Researcher: The surface this minibinder covers, on the ATP-cone domain of the transcriptional repressor NrdR from Burkholderia mallei, is a largely hydrophobic helical face bordered by charged residues and loops.

The target is: PAVVKKDGSRTEFDRRKIVASMQLALRKRPVAADAIDAAVARIEYQLLASGEREVRSEKLGELVMNELRQLDTIAYVRFASVYRRFEDVSE

The starting binder is: SEIEKIIKNEREALFKAGNRGSIIEYFLKVMELYYKLYKIRLKPKKERTKKEKKEEKKLEKELKKVLKKLLEELGLDEDDPEFQELNEVLKDLQ

Folding the sequences together gives this model.
């Protein structure tokens, strides 16, 4: 499906971007590559099963965070902290 | 409150996934502070009361402190190349 970004623009779903983000969050963590592939496959299945032609990038991020919660605590916290922009404290 | 429910739900989700410990508690505190700050900032700056501006400054200071501790526990800091690389990839994803 198409991914609708925060700015309203659209891109095609690219599993490689999801894999890259998860690999970075899981760097130096004891999680095998096939576990990452399985998580991405589950995300893809959920998107296809929804039947929707579009998915918001926010929803996609939530799916990734749900998978990371199951895979590794440290990776989840890394990903979620950056994704939710906790470091953007100043106005 | 609404924020208390959000934090409770996140704690439960992390617990069900087997996640516990001080890193989780720091993370949940960061979330709480961030959302409290965000709630005040939904108002334009000119419309914030004196009390809200004071609370905003307090929350901002506390959030910076707790976030620094969280990053230290994660083995990262704000200038860490690994943290910066993740930030770049996630910007592209968003």
């Amino acid at each position: 499906p198409a991914v609708v970004k925060k700015d309203g623009s659209r891109t095609e779903f690219d599993r490689r971007k999801i894999v890259a983000s998860m690999q970075l969050a899981l760097r130096k963590r004891p999680v095998a590559a096939d576990a990452i592939d399985a998580a991405v496959a589950r995300i893809e299945y959920q998107l296809l099963a929804s039947g929707e032609r579009e998915v918001r990038s926010e929803k996609l991020g939530e799916l990734v965070m749900n998978e990371l919660r199951q895979l590794d605590t440290i990776a989840y916290v890394r990903f979620a902290s950056v994704y939710r922009r906790f470091e953007d404290v100043s106005e | 409150s609404e924020i208390e429910k959000i934090i409770k739900n996140e704690r439960e989700a992390l617990f069900k996934a087997g996640n516990r410990g001080s890193i989780i508690e720091y993370f949940l505190k960061v979330m709480e502070l961030y959302y409290k700050l965000y709630k005040i900032r939904l108002k334009p700056k000119k419309e914030r009361t004196k009390k809200e501006k004071k609370e905003e400054k307090k929350l901002e200071k506390e959030l910076k402190k707790v976030l620094k501790k969280l990053l230290e526990e994660l083995g990262l800091d704000e200038d860490d190349p690994e943290f910066q690389e993740l930030n770049e990839v996630l910007k592209d994803l968003q």

Modeller: The structures and the direction of every binding change are computed, with no measurement to confirm them. Each variant is compared with the parent sequence, the best design so far.

Researcher: Does Tyr34Arg reduce the binder's affinity for the target?

Modeller: Yes, it reduces predicted affinity. In the binder's helix 2, tyrosine rests against target Arg85 and Phe86. Arginine keeps those contacts and adds hydrogen bonds to the target backbone, but its positive charge sits near Arg85, which may outweigh the gain.

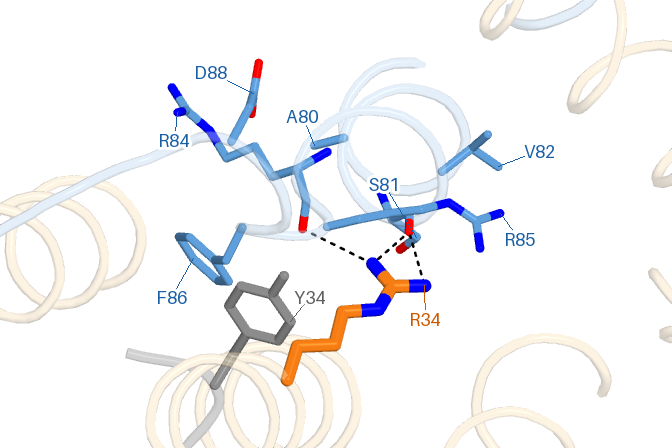
Tyr34Arg near target Arg85 and Phe86, with the old side chain gray, the new one orange and target residues blue. Throughout, dashed lines are the polar contacts of just the one model drawn; the text goes by what most predictions agree on, which may be fewer bonds.

Researcher: How do you rate Lys64Leu?

Modeller: Very harmful, the predictions say. This helix 3 lysine touches target Val89. Leucine might seem suited to that neighbor, yet no reliable complex emerges, and the contacts don't explain why.

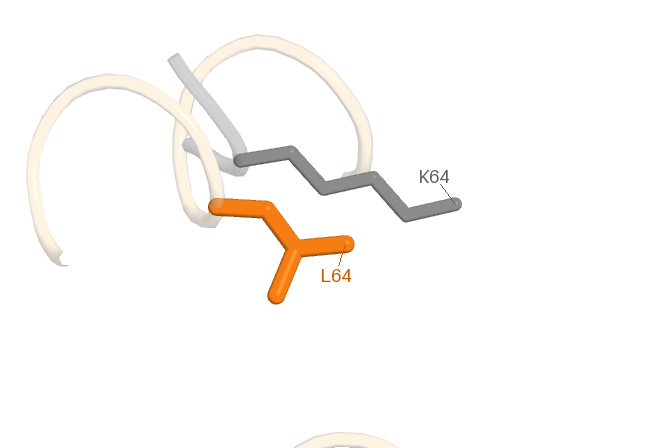
Lys64Leu, with the old binder overlaid on the new pose.

Researcher: Does Leu86Ile weaken binding?

Modeller: Yes, predicted binding weakens sharply. The helix 4 leucine lies against target Arg78 and Val82, whereas isoleucine leaves the binder's placement uncertain. Branching next to the backbone may fit this helical site poorly.

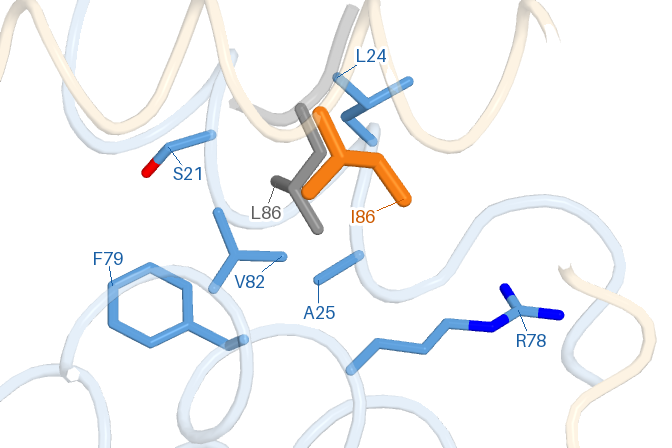
Leu86Ile near target Leu24, Arg78 and Val82.

Researcher: Does Ile23Asp with Phe27Ser tend to improve or spoil binding?

Modeller: It is predicted to spoil it badly. These helix 2 residues cover target Ile74, Tyr76, Val77, Ala80 and Phe86. With polar replacements there is no dependable placement, plausibly because that hydrophobic cover is lost.

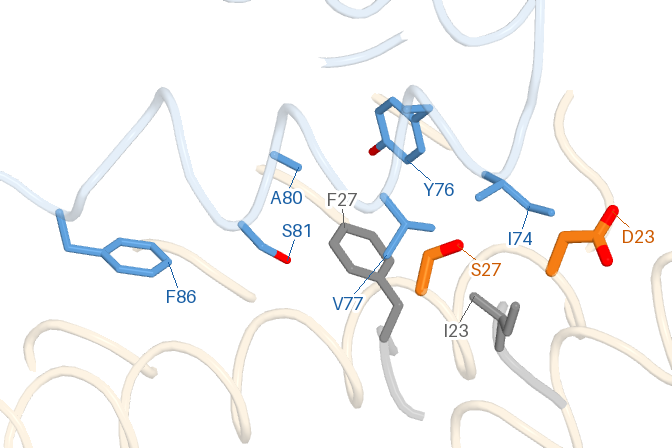
Ile23Asp and Phe27Ser near target Ile74, Tyr76 and Val77.

Researcher: Does Leu67Trp with Glu85Phe leave affinity intact?

Modeller: No, computed affinity drops. Binder position 67, in helix 3, loses its packing against target Phe86 and Glu87, only grazing Arg85. Binder position 85, in helix 4, trades target Leu24 and a salt bridge with Arg27 for Arg78 and Val82. The binder also shifts, and neither substitution can be blamed alone.

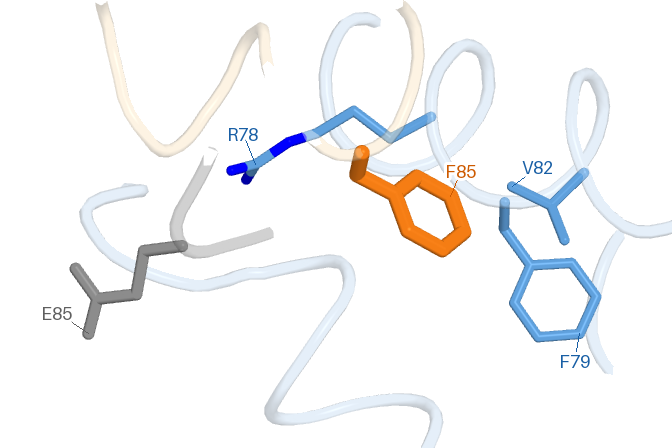
Glu85Phe near target Arg78 and Val82, with the old binder overlaid on the new pose.

Researcher: Does Arg41Asn reduce affinity?

Modeller: Yes, modelled affinity falls steeply. The helix 2 arginine reaches target Glu91 and hydrogen-bonds to the backbone of target Val89. Asparagine is probably too short for this, and no convincing arrangement appears.

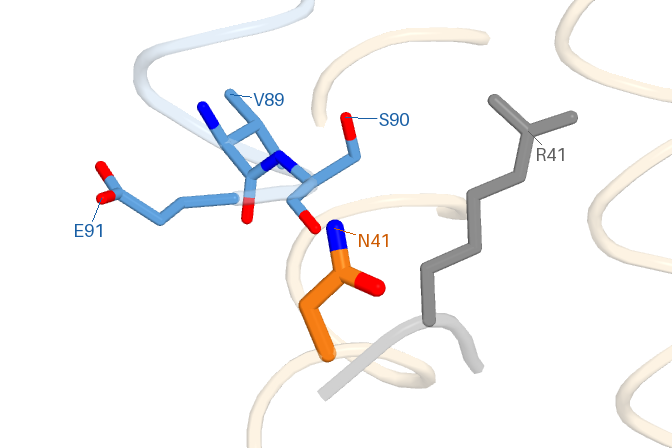
Arg41Asn near target Val89, Ser90 and Glu91.

Researcher: How would you rate Glu10Ile with Val89Trp?

Modeller: The prediction is severe harm, with no settled binding position. In helix 1, isoleucine cannot reproduce glutamate's salt bridge to target Arg69 or hydrogen bond to Tyr76. In helix 4, tryptophan may also crowd target Ser21 and Leu24, where valine fits.

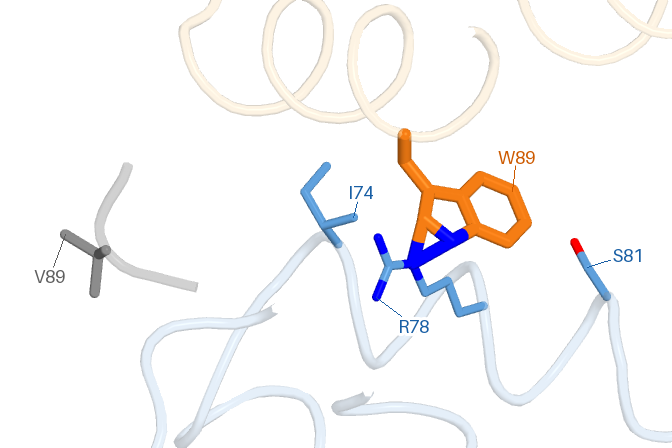
Val89Trp near target Ile74, Arg78 and Ser81, with the old binder overlaid on the new pose.

Researcher: Does Tyr34Arg with Leu86Phe weaken binding?

Modeller: No, it strengthens predicted binding, and this becomes the parent sequence. Phenylalanine keeps leucine's contacts and extends to target Leu24, Ala25 and Phe79. Binder Arg34 hydrogen-bonds to the backbone of target Ser81, though near the target's positively charged Arg84. Since Tyr34Arg alone is unfavorable, the ring's broader packing probably supplies the gain.

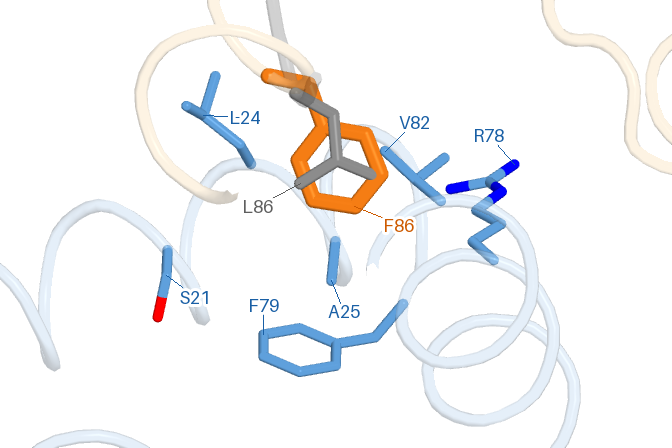
Leu86Phe near target Leu24, Ala25, Arg78 and Phe79.

Researcher: Does Leu76Gly tend to improve or spoil binding?

Modeller: It improves modelled binding and is carried forward. This loop leucine leans on target Arg78, while glycine makes no lasting contact. Elsewhere, binder Glu2 gains contacts with target Val89 and Ser90. A more flexible loop may let the helices settle differently.

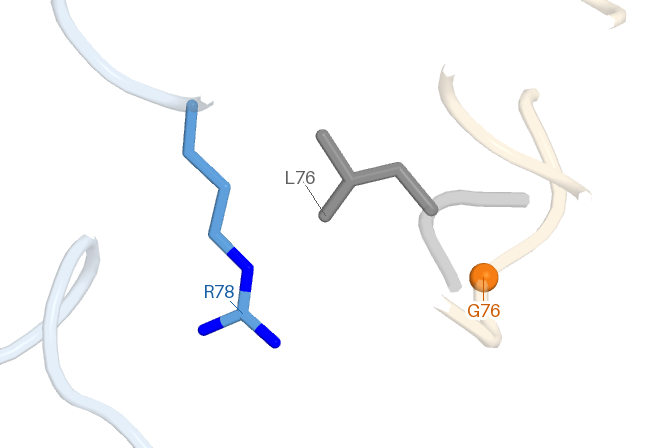
Leu76Gly near target Arg78.

Researcher: Does Leu90Ile leave affinity intact?

Modeller: No, expected affinity drops. In helix 4, isoleucine retains target Phe79, Val82 and Tyr83 but misses Ser21, and binder Glu2 loses its hydrogen bonds to target Ser90. Leucine's shape seems to fit better.

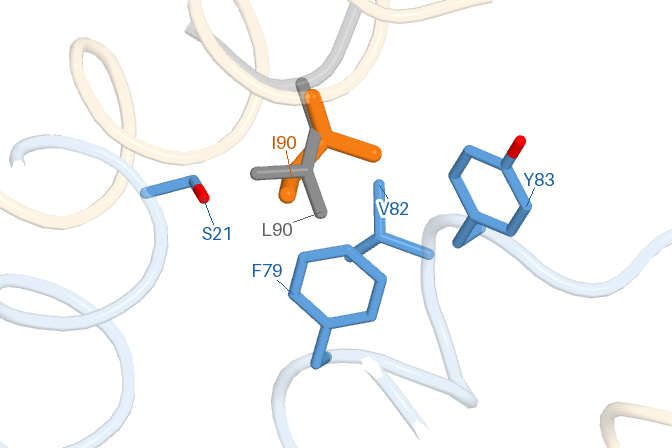
Leu90Ile near target Ser21, Phe79, Val82 and Tyr83.

Researcher: Does Glu10Ile with Arg34Ile reduce affinity?

Modeller: Yes, greatly, in a prediction that gives no trustworthy complex. Binder Glu10 pairs with target Arg69 and Arg84, and binder Arg34 hydrogen-bonds to the backbone of target Ser81. Isoleucine side chains can do neither, which may explain the loss.

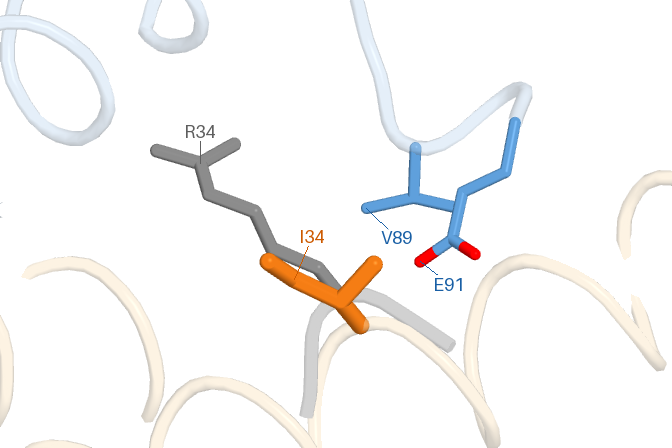
Arg34Ile near target Val89 and Glu91, with the old binder overlaid on the new pose.

Researcher: How do you rate Arg34Lys with Phe86Leu?

Modeller: Harmful, by prediction. Lysine still hydrogen-bonds to the target backbone at Ser81, adding Val82 and Arg84. Leucine gains target Ser21 but loses Phe79. Losing the binder's ring is a plausible cause, though this pair doesn't isolate it.

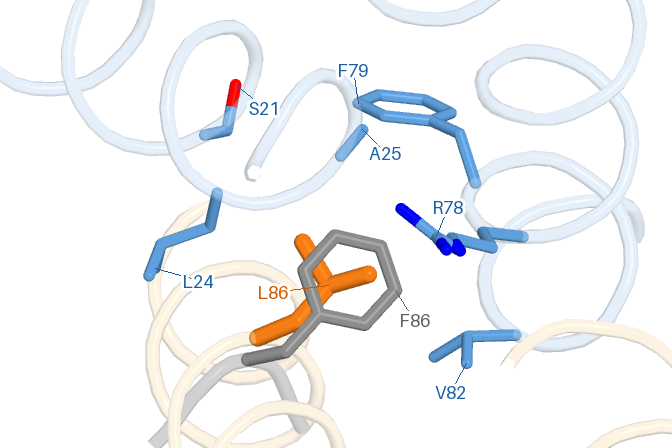
Phe86Leu near target Ser21, Leu24 and Phe79.

Researcher: Does Tyr35Ser with Phe86Leu weaken binding?

Modeller: Yes, computed binding is far weaker, without a well-defined complex. Binder Tyr35 lies against target Phe86, and binder Phe86 against target Leu24, Ala25, Arg78 and Phe79. Removing both rings probably strips packing from helices 2 and 4 together.

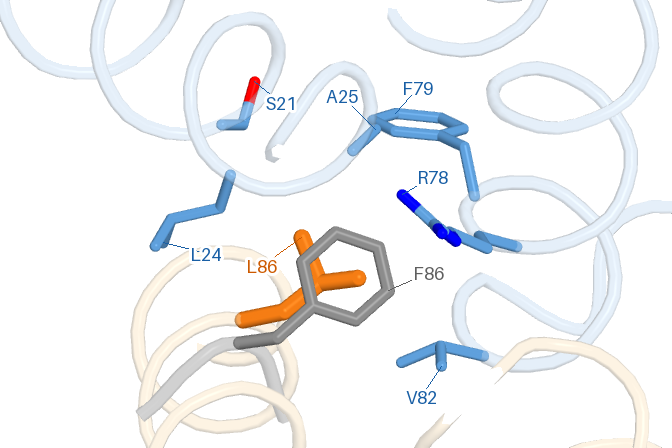
Phe86Leu near target Leu24, Ala25 and Arg78.

Researcher: Does Val89Ala tend to improve or spoil binding?

Modeller: It seems to do neither in the predictions, so the parent sequence stays. The helix 4 valine contacts target Ala20, Ser21 and Leu24, while alanine only brushes the latter two. That packing appears dispensable.

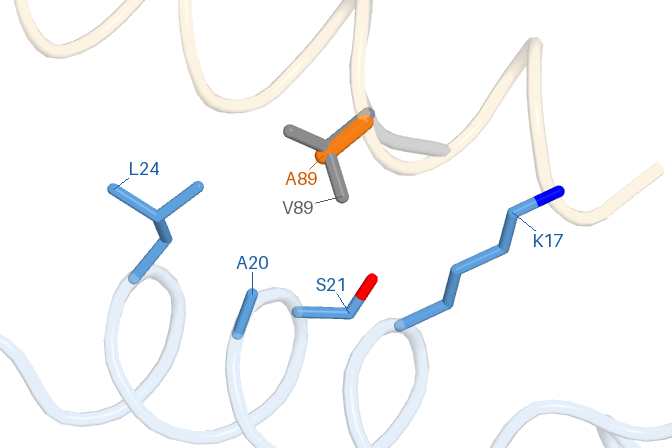
Val89Ala near target Ala20, Ser21 and Leu24.

Researcher: Does Phe27Leu with Arg34Ser leave affinity intact?

Modeller: No, predicted affinity drops steeply, leaving the binding geometry unresolved. Binder Phe27 spans target Tyr76, Val77, Ala80 and Ser81, and binder Arg34 reaches target Ser81 and Phe86. The smaller replacements probably cover less of this patch.

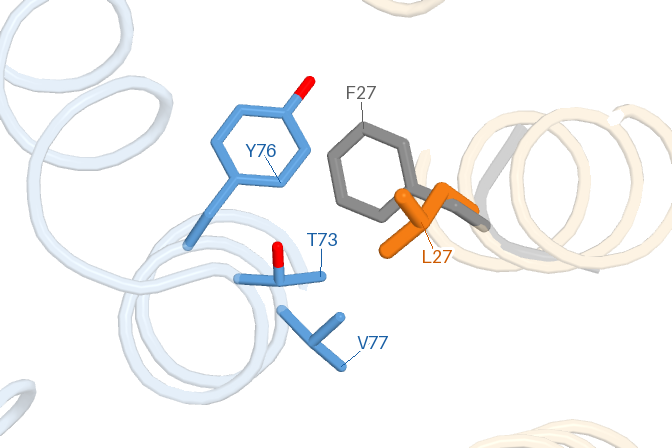
Phe27Leu near target Thr73, Tyr76 and Val77, with the old binder overlaid on the new pose.

Researcher: Does Asn19Val with Leu42Lys reduce affinity?

Modeller: No, it raises predicted affinity, and both substitutions join the parent sequence. In a binder loop, valine replaces a hydrogen bond to target Thr73 with packing against it. In helix 2, lysine forms a salt bridge with target Glu91, where leucine has no stable partner. Either or both could contribute.

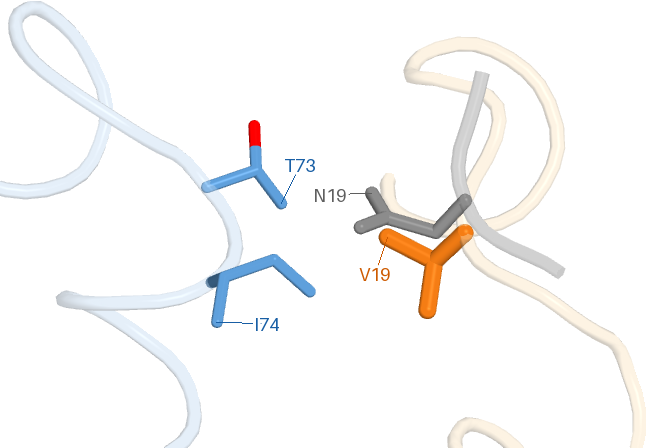
Asn19Val near target Thr73 and Ile74.

Researcher: How would you rate Met31Trp with Lys42His?

Modeller: Very harmful, as modelled. In helix 2, methionine touches target Arg84 and Phe86, but tryptophan keeps only Arg84. Histidine, shorter than lysine and mostly uncharged, loses the salt bridge to target Glu91. Both losses may matter.

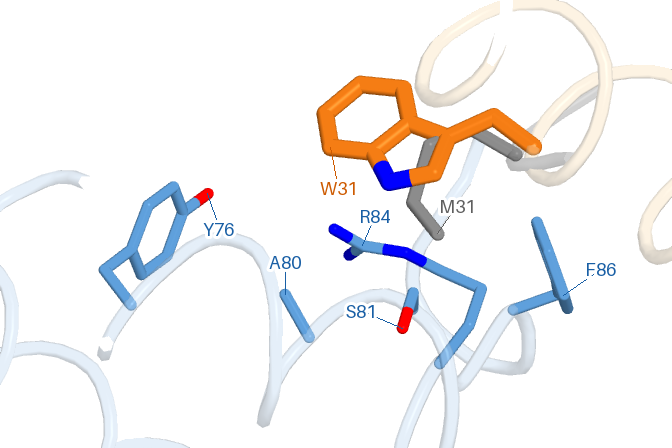
Met31Trp near target Arg84 and Phe86.

Researcher: Which design is best overall?

Modeller: The one carrying Asn19Val, Tyr34Arg, Leu42Lys, Leu76Gly and Leu86Phe, which is predicted to bind far better than the start.

Its sequence is: SEIEKIIKNEREALFKAGVRGSIIEYFLKVMELRYKLYKIRKKPKKERTKKEKKEEKKLEKELKKVLKKLLEELGGDEDDPEFQEFNEVLKDLQ

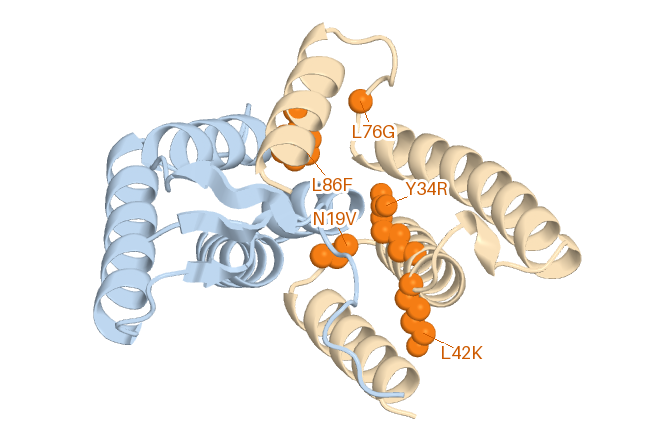
The final complex, with the target pale blue, the binder pale orange and side chains that differ from the start as orange spheres.

Researcher: What does this target want from a binder?

Modeller: The predictions favor a hydrophobic center: binder Phe27 over target Tyr76 and Val77, binder Met31 and Tyr35 against target Phe86, and binder Phe86 and Leu90 around target Phe79. At the edges they favor complementary charges, with binder Glu10, Lys42, Glu82 and Asp92 facing target Arg69, Glu91, Arg27 and Lys17, respectively.

Within the binder, glycine suits position 76, position 89 accepts valine or alanine, and Arg34 is favored only alongside Phe86. The predictions argue against Arg41Asn, Lys64Leu and isoleucine at 86 or 90. From paired substitutions, they also discourage shrinking the interface aromatics at 27, 35 and 86 or removing salt bridges.